# Nanobody variants against a Sphingobacteriaceae helix-turn-helix protein

Target sequence: MAKKEKKEPIYRIGAILAEQGVKKEVFAGLVGVNSGTVSEWINHKGYPEASRLPKIAEVLNVNRQLLLIETKPKEGKSPAQIKTEEKETR

Starting nanobody, numbered sequentially along the chain: QVKLQESGGGLVQPGESLTLSCAVSVRLSDVNWMGWYRQAPGKQREMVASILRSGETVYLDSVKGRFTVSRDNTKNTVKLQMNSLKPEDTAIYYCNAHYRYGGRVRTYWGQGTQVTVSS

Here is the predicted structure of the unmutated complex.
């Protein structure tokens, strides 16, 4: 069988399950998927279809945006910060 | 804070029936989902039956057609009707509740009730 490659982590479903004390087999049954599918979501080897997100959020009783891993946009450096760093590295 | 109390366990012979009850200390209509789980000696705890706020139910394959989960919001209870019991159903049965309070979601568990089906 072909080995699934790891994908970019987008969903924090595994973290939420751990926080709430919900086992993946229980979650799988409540969502209507098999445990292997949930394992793929937790290990970032597959994504839930967008049409499943309302059910997933309902089962976990969280806002849908909480399902996403939070990211921060990259901040640029000011000219003063650049000059300071150049001084330190010479 | 959320308290759950199971009752109705006991010793029965194969083919007999039992009804388990779980009393909940909060309004059952505020609970997201509740379920019945069991743990036999040396085995992991497994989901037996669950009921969502919507009324949708989910069952372990080996109990489908024999067990029925139901709720009574006016009595704040969830029940598990267990028919055609087999020795393989012997376990400690726990109820749980998935409940949001104070912005936090937790799973709350009862202490369990023993069901023994003689072999």
């Amino acid at each position: 069988m072909a080995k699934k490659e790891k994908k970019e982590p987008i969903y924090r479903i595994g973290a939420i399950l751990a926080e709430q004390g919900v086992k993946k087999e229980v979650f799988a049954g409540l969502v209507g998927v098999n445990s292997g599918t949930v394992s793929e979501w937790i290990n970032h080897k597959g994504y839930p279809e967008a049409s499943r997100l309302p059910k997933i959020a309902e089962v976990l009783n969280v806002n849908r945006q909480l399902l996403l891993i939070e990211t921060k946009p990259k901040e640029g450096k000011s000219p003063a910060q650049i000059k300071t760093e150049e001084k330190e590295t010479r | 804070q959320v308290k759950l109390q199971e009752s109705g366990g006991g010793l029965v012979q194969p083919g007999e029936s039992l009804t388990l009850s779980c009393a909940v200390s909060v309004r059952l209509s505020d609970v997201n989902w509740m379920g019945w789980y069991r743990q036999a000696p040396g085995k992991q705890r497994e989901m037996v039956a669950s009921i969502l706020r919507s009324g949708e139910t989910v069952y372990l394959d080996s109990v489908k057609g024999r067990f029925t989960v139901s709720r009574d919001n006016t009595k704040n209870t969830v029940k598990l009707q267990m028919n055609s019991l087999k020795p393989e159903d012997t376990a400690i049965y726990y109820c749980n509740a998935h409940y949001r309070y104070g912005g936090r979601v937790r799973t709350y568990w009862g202490q369990g009730t023993q069901v023994t089906v003689s072999s």

All structures and binding effects here are computed predictions, not experimental measurements.

## Variant 1

Q: What does L28V, in the binder's CDR1, do to the starting design?

A: Predicted binding is about the same. Neither leucine nor the smaller valine makes lasting contact with the target, so the starting design remains the running best.

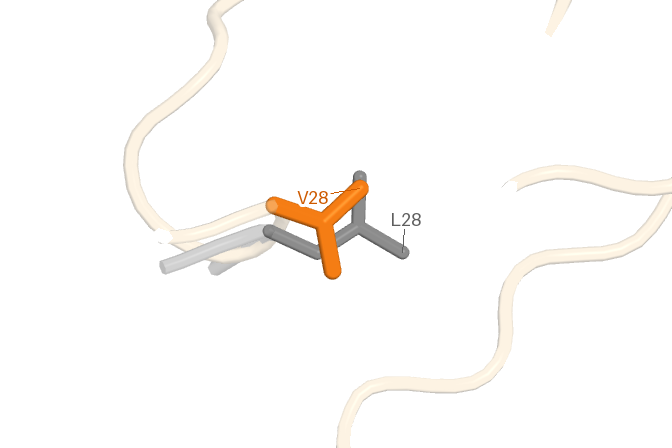
L28V, with the old side chain gray and the new one orange; target residues, blue in other close-ups, are too distant to draw. These views use one predicted model apiece and draw its polar contacts as dashes; a bond that most other predictions lack is treated as absent in the text.

## Variant 2

Q: How do the CDR3 swaps H98N, V105I and T107P fare together?

A: Predicted binding is weaker, and they are dropped. In the running best, binder H98 hydrogen-bonds to target Q20 and rests against L60. Binder V105 touches that same glutamine, and binder T107 bonds to its backbone. Proline lacks a backbone NH and asparagine is shorter than histidine, so this network may suffer. The variant has no reliable placement, however, and no single swap can be blamed.

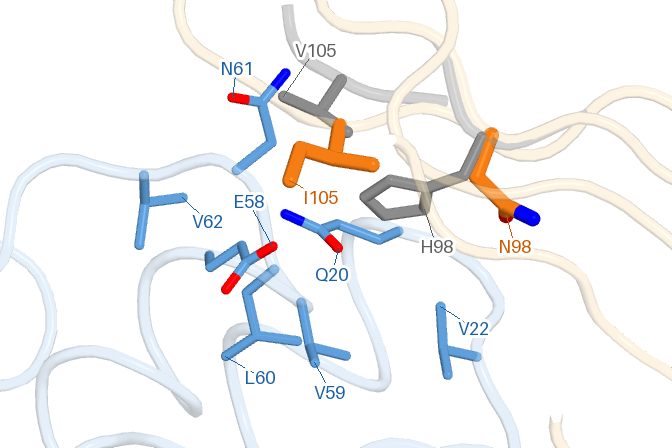
V105I and H98N, overlaid on the earlier pose, near target Q20, V59, L60 and N61.

## Variant 3

Q: What happens with D30N in CDR1 plus H98N and R106Y in CDR3?

A: The trio gives weaker predicted binding and is set aside, its docking uncertain. Binder D30 has no stable contact to lose, and binder R106 only grazes target Q20. H98N, shared with variant 2, is the natural suspect, though it is never tested alone.

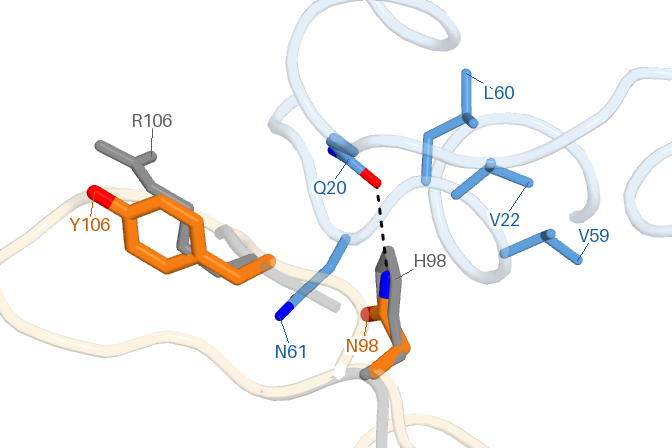
H98N and R106Y near target Q20, V59 and L60.

## Variant 4

Q: What follows from N32H, S50L and R100V, one in each CDR?

A: Predicted binding is much weaker, and none is kept. Binder N32 normally hydrogen-bonds to the backbone of target E58 and V59, and binder R100 to that of target N61. Binder S50 just brushes target L30. Valine has no polar group to replace arginine's, and histidine changes the bonding geometry, but without a dependable pose these remain possibilities.

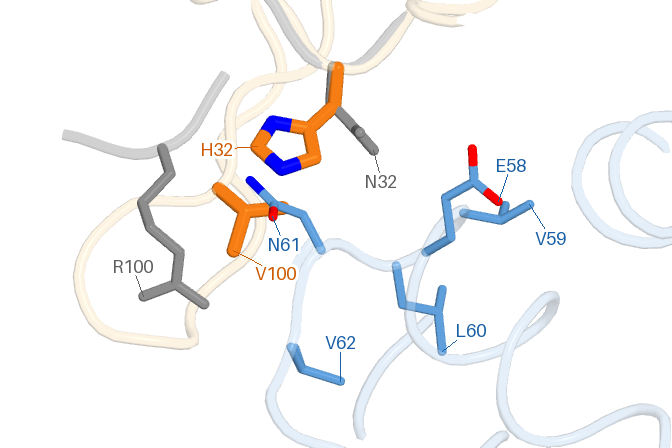
N32H and R100V, overlaid on the earlier pose, near target E58, V59 and N61.

## Variant 5

Q: Does V31I in CDR1 make a difference?

A: Predicted binding hardly moves, and the running best stands. Neither side chain engages the target consistently. Elsewhere, binder M47 meets target G29 and binder L52 meets target E58, while binder E56 nears the like charge of that glutamate, with no evident net benefit.

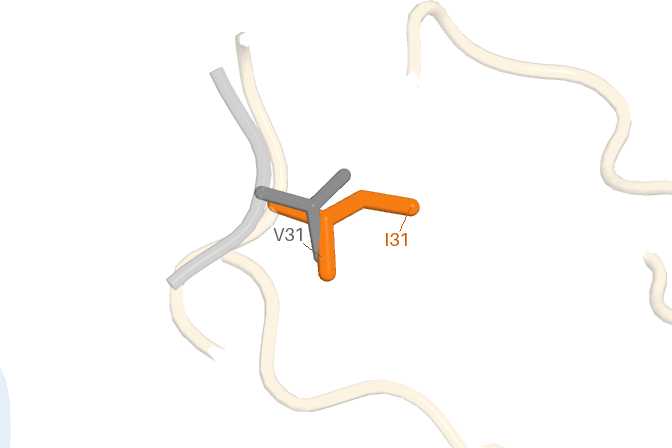
V31I, with no target residue near enough to draw.

## Variant 6

Q: How does L28V in CDR1 fare alongside Y99L and Y101R in CDR3?

A: Predicted binding is stronger, and all three swaps enter the running best. None of these positions holds a contact with the target before or after, so contacts do not explain the gain. L28V alone is neutral, which points to the CDR3 swaps or the combination, perhaps acting through loop shape.

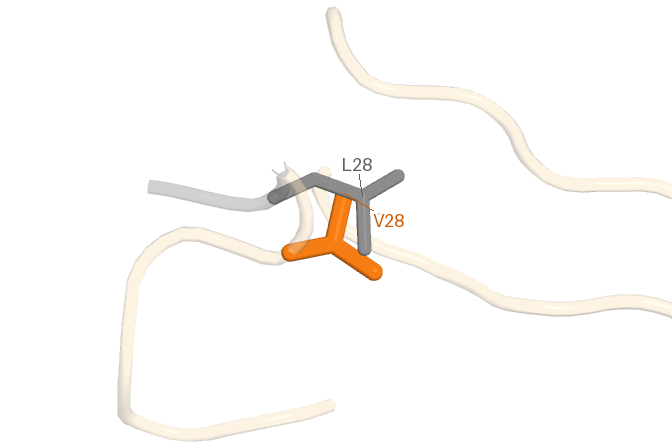
L28V, with no target residue within drawing range.

## Variant 7

Q: What is the effect of H98F in CDR3?

A: Much weaker predicted binding results, so histidine stays. Phenylalanine offers a ring that could lie against target L60, but it is larger and cannot make histidine's hydrogen bond to target Q20. Either difference may matter, as the complex cannot be modelled with confidence.

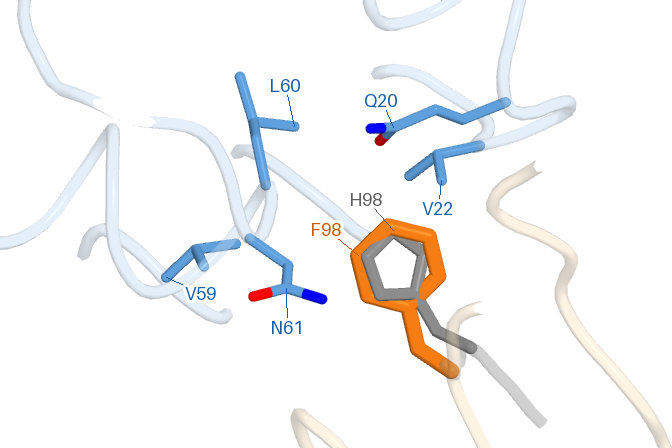
H98F near target Q20, V22, V59 and L60.

## Variant 8

Q: What if H98F comes with the CDR2 swaps S50K and L52F?

A: Predicted binding is far weaker than for the running best, and the set is discarded. Binder S50 and L52 lie at the edge of contact with target L30, with the leucine also skimming target K55 and E58. No clear pose emerges with the larger residues. H98F alone causes a large loss, so little can be concluded about its companions.

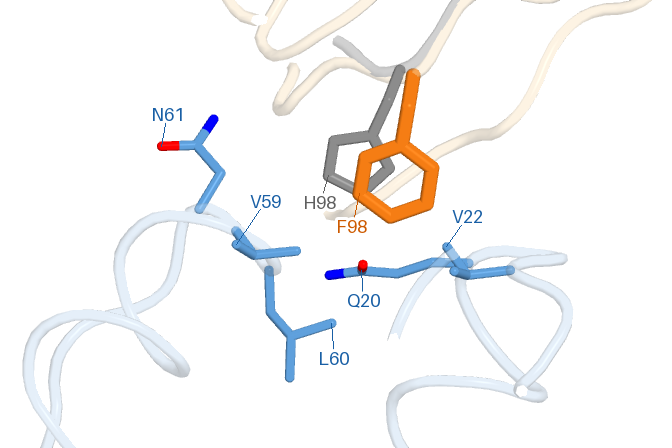
H98F, overlaid on the earlier pose, near target Q20, V59 and L60.

## Variant 9

Q: How do L52S in CDR2 and V105Q and T107I in CDR3 fare?

A: They make predicted binding much weaker and are not carried forward. In the running best, binder V105 lies against target Q20 and N61, binder T107 bonds to the target's Q20 backbone, and binder L52 is peripheral. Isoleucine keeps threonine's branching but lacks its hydroxyl, while the other swaps replace nonpolar surface with polar groups. The uncertain pose leaves the cause open.

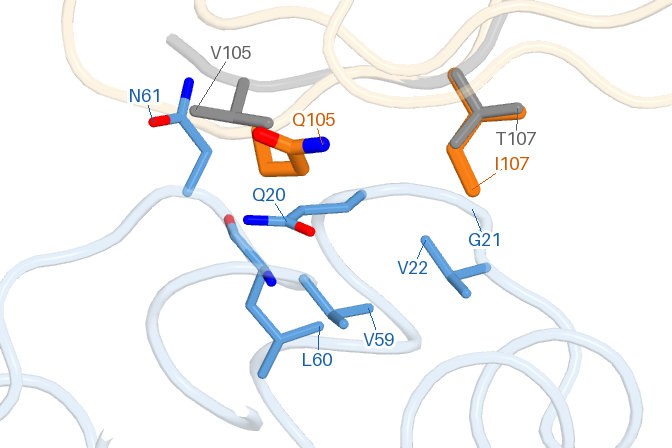
T107I and V105Q, overlaid on the earlier pose, near target Q20, G21 and N61.

## Variant 10

Q: What does H98Y do in CDR3?

A: Predicted binding becomes much weaker, with no trustworthy pose, and the swap is dropped. Tyrosine can hydrogen-bond, but its hydroxyl lies well beyond histidine's ring nitrogens. The site between target Q20 and L60 seems to constrain size and reach as well as polarity.

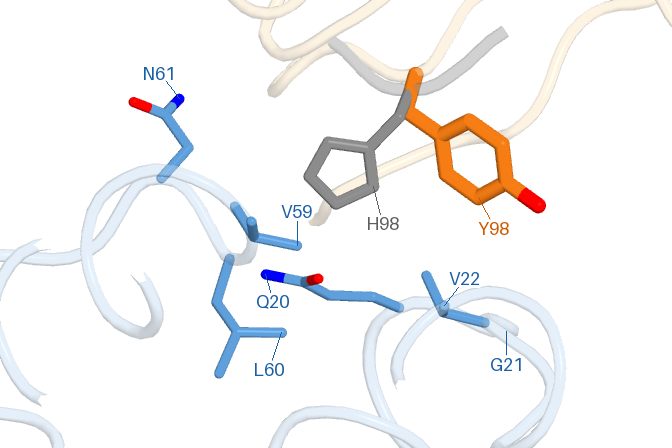
H98Y near target Q20, G21, V59 and L60.

## Variant 11

Q: What comes of E56D in CDR2?

A: The swap gives stronger predicted binding and joins the running best. Both glutamate and aspartate form a salt bridge with target K55, so no new contact accounts for the gain. The shorter acid may give up less flexibility when it pairs with the lysine.

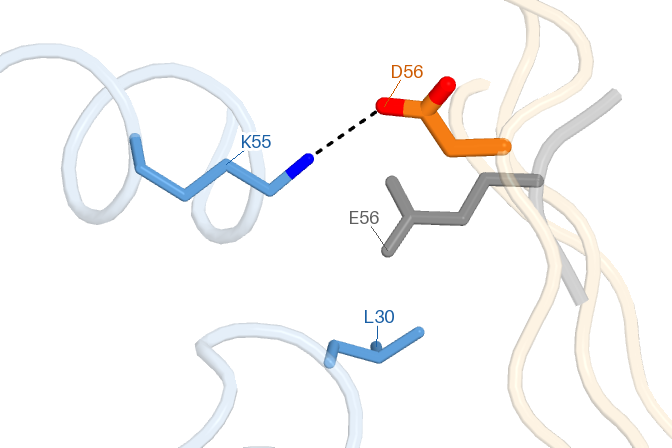
E56D near target L30 and K55.

## Variant 12

Q: How does the binder respond to H98W in CDR3?

A: Predicted binding is far weaker, so H98 is retained. Tryptophan has a ring NH, but its bulk probably cannot fit where histidine meets target Q20 and L60. As with phenylalanine and tyrosine, the binder's position becomes uncertain.

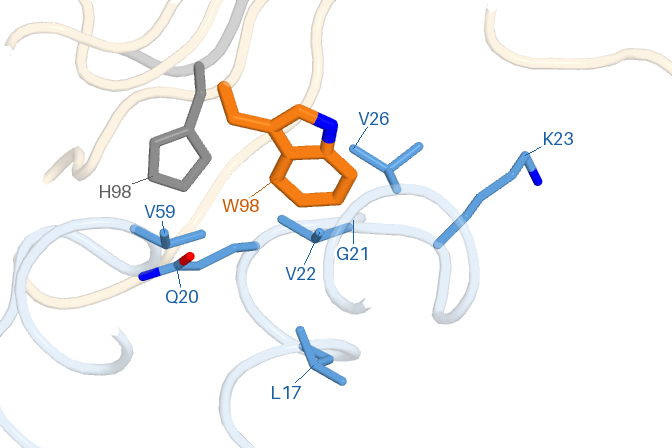
H98W, overlaid on the earlier pose, near target L17, Q20, V22 and V59.

## Variant 13

Q: What does N96F, at the base of CDR3, change?

A: Predicted binding is stronger, making this the new running best. Asparagine has no regular partner on the target, whereas phenylalanine presses against target V26, plausibly burying more of that hydrophobic helix face.

The interface also shifts. Binder framework residue R45 now touches target E25 and K23, despite sharing the lysine's charge. Binder D56 loses its salt bridge to target K55, and binder V58 leaves target G29 and L30. The new contacts apparently outweigh these losses.

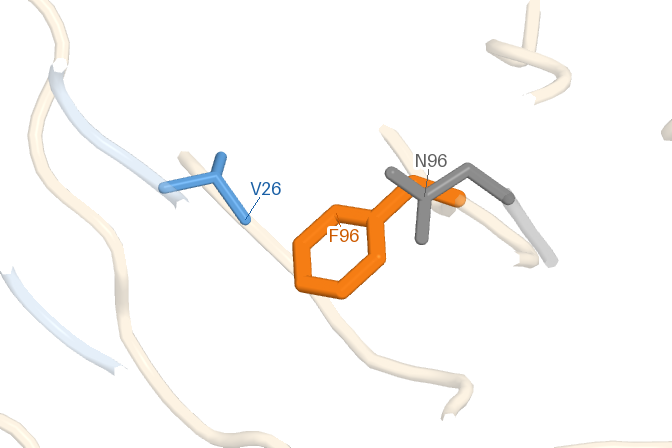
N96F beside target V26.

## Variant 14

Q: What happens with W33R in CDR1 plus F96N and T107N in CDR3?

A: Predicted binding is much weaker, and the running best is unchanged. Binder W33 covers target V22, V26, L30 and V59 and bonds to the V59 backbone, a largely nonpolar setting that should suit arginine poorly. F96N undoes the previous gain, and T107N alters a residue touching target Q20 and V22. The variant has no convincing pose, and the loss cannot be divided among the swaps.

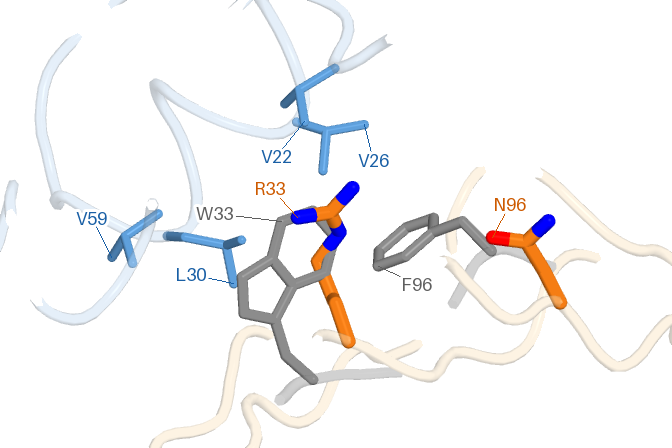
W33R and F96N near target V22, V26, L30 and V59.

## Variant 15

Q: Does F96Y, at the base of CDR3, alter the picture?

A: Predicted binding is essentially unchanged, so F96 stays. Tyrosine meets target V26 as phenylalanine does, suggesting that the ring does the work and the hydroxyl is merely tolerated.

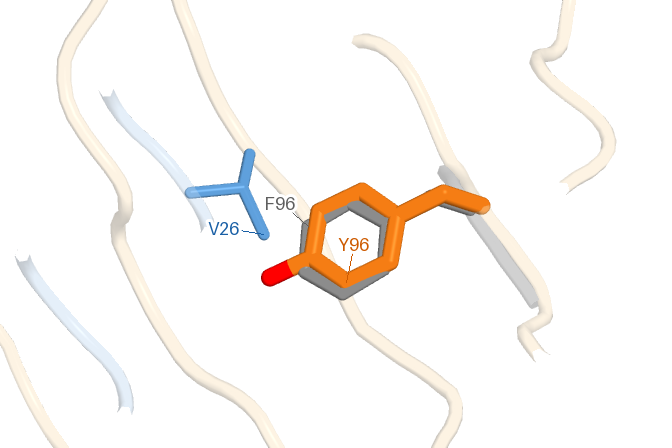
F96Y beside target V26.

## Variant 16

Q: What is the result of H98Q in CDR3?

A: Predicted binding is about level with the running best, which keeps histidine. Glutamine preserves the hydrogen bond to target Q20 and trades contact with L60 for a bond to the V59 backbone. Binder L52 also settles against target E58, and binder R100 bonds to target N61. Glutamine places polar atoms at roughly histidine's reach, which may be why it is tolerated where the larger rings are not.

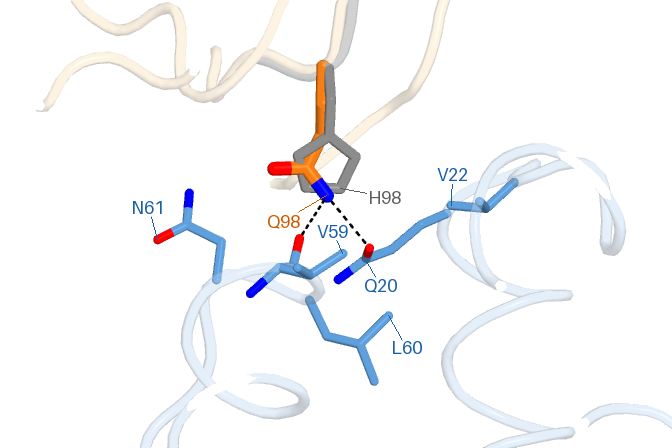
H98Q near target Q20, V59, L60 and N61.

## Variant 17

Q: How does N32T in CDR1 fare?

A: Predicted binding turns out much weaker, and asparagine is kept. Threonine touches target V59 and N61 and hydrogen-bonds to the latter, but the bonds to the target's E58 and V59 backbone disappear. It is probably too short to replace the amide there. Further away, binder Y37 and R45 lose their packing against target K23, and the arginine its packing against target E25.

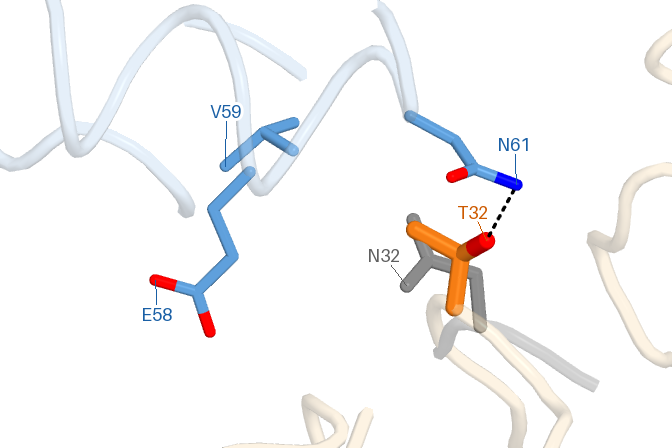
N32T near target E58, V59 and N61.

## Variant 18

Q: What does T107F do in CDR3?

A: Far weaker predicted binding follows, and the swap is left out. Phenylalanine still touches target V22, but threonine's hydrogen bonding to the target's Q20 backbone is gone, including the main-chain link. The bulky ring may push the two backbones apart. The same framework packing is lost as in variant 17.

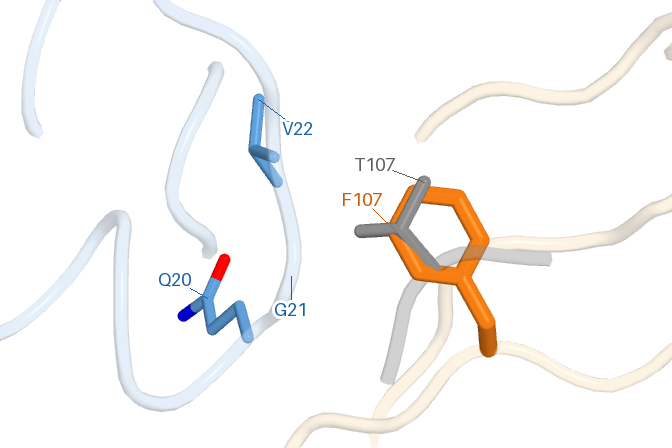
T107F near target Q20, G21 and V22.

## Variant 19

Q: And what about T107D at the same position?

A: Predicted binding is much weaker, so T107 remains. Aspartate keeps neither the bonds to target Q20 nor the contact with V22. A carboxylate cannot donate a hydrogen bond to a backbone carbonyl and is costly to bury beside a valine, which may explain this. Binder Y37 also leaves target K23 and V26. Binder D56 regains target K55 and binder V58 regains target L30, evidently too little to compensate.

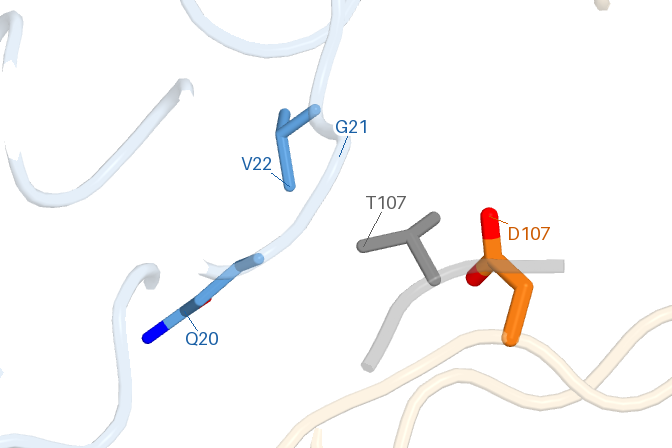
T107D near target Q20, G21 and V22.

## The final design

The overall best is variant 13, carrying L28V, E56D, N96F, Y99L and Y101R. Its predicted binding is much stronger than the starting design's, and its interface is modelled with confidence.

Final sequence: QVKLQESGGGLVQPGESLTLSCAVSVRVSDVNWMGWYRQAPGKQREMVASILRSGDTVYLDSVKGRFTVSRDNTKNTVKLQMNSLKPEDTAIYYCFAHLRRGGRVRTYWGQGTQVTVSS

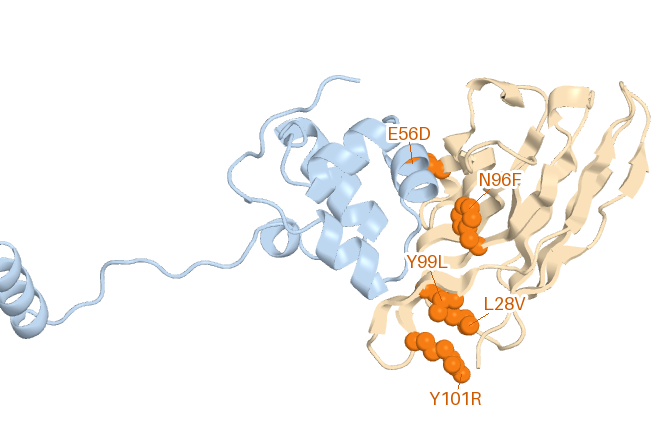
The final complex, with the target pale blue, the binder pale orange and side chains that differ from the start as orange spheres.

## What this target wants

The predictions favor broad nonpolar cover over target V22, V26, L30 and V59. Binder W33 spans this patch, and an aromatic ring at binder position 96, phenylalanine or tyrosine, adds cover on target V26. The binder's framework residues Y37, M47 and W109 surround the same valine.

Around the patch, the predictions favor closely fitted polar side chains. Binder N32 reaches the backbone of target E58 and V59, histidine or glutamine at binder position 98 bonds to target Q20, and binder T107 holds that glutamine's backbone while touching target V22.

Charge pairs appear secondary. Aspartate is favored over glutamate at binder position 56, yet its bridge to target K55 is absent from the final model, where binder R45 pairs with target E25. Conservative swaps at binder positions 28 and 31 make little difference on their own.

The swaps to avoid, by these predictions, are larger aromatics at binder position 98, threonine at 32, and a bulky ring or an acid at 107. Each is enough alone to make predicted binding much weaker.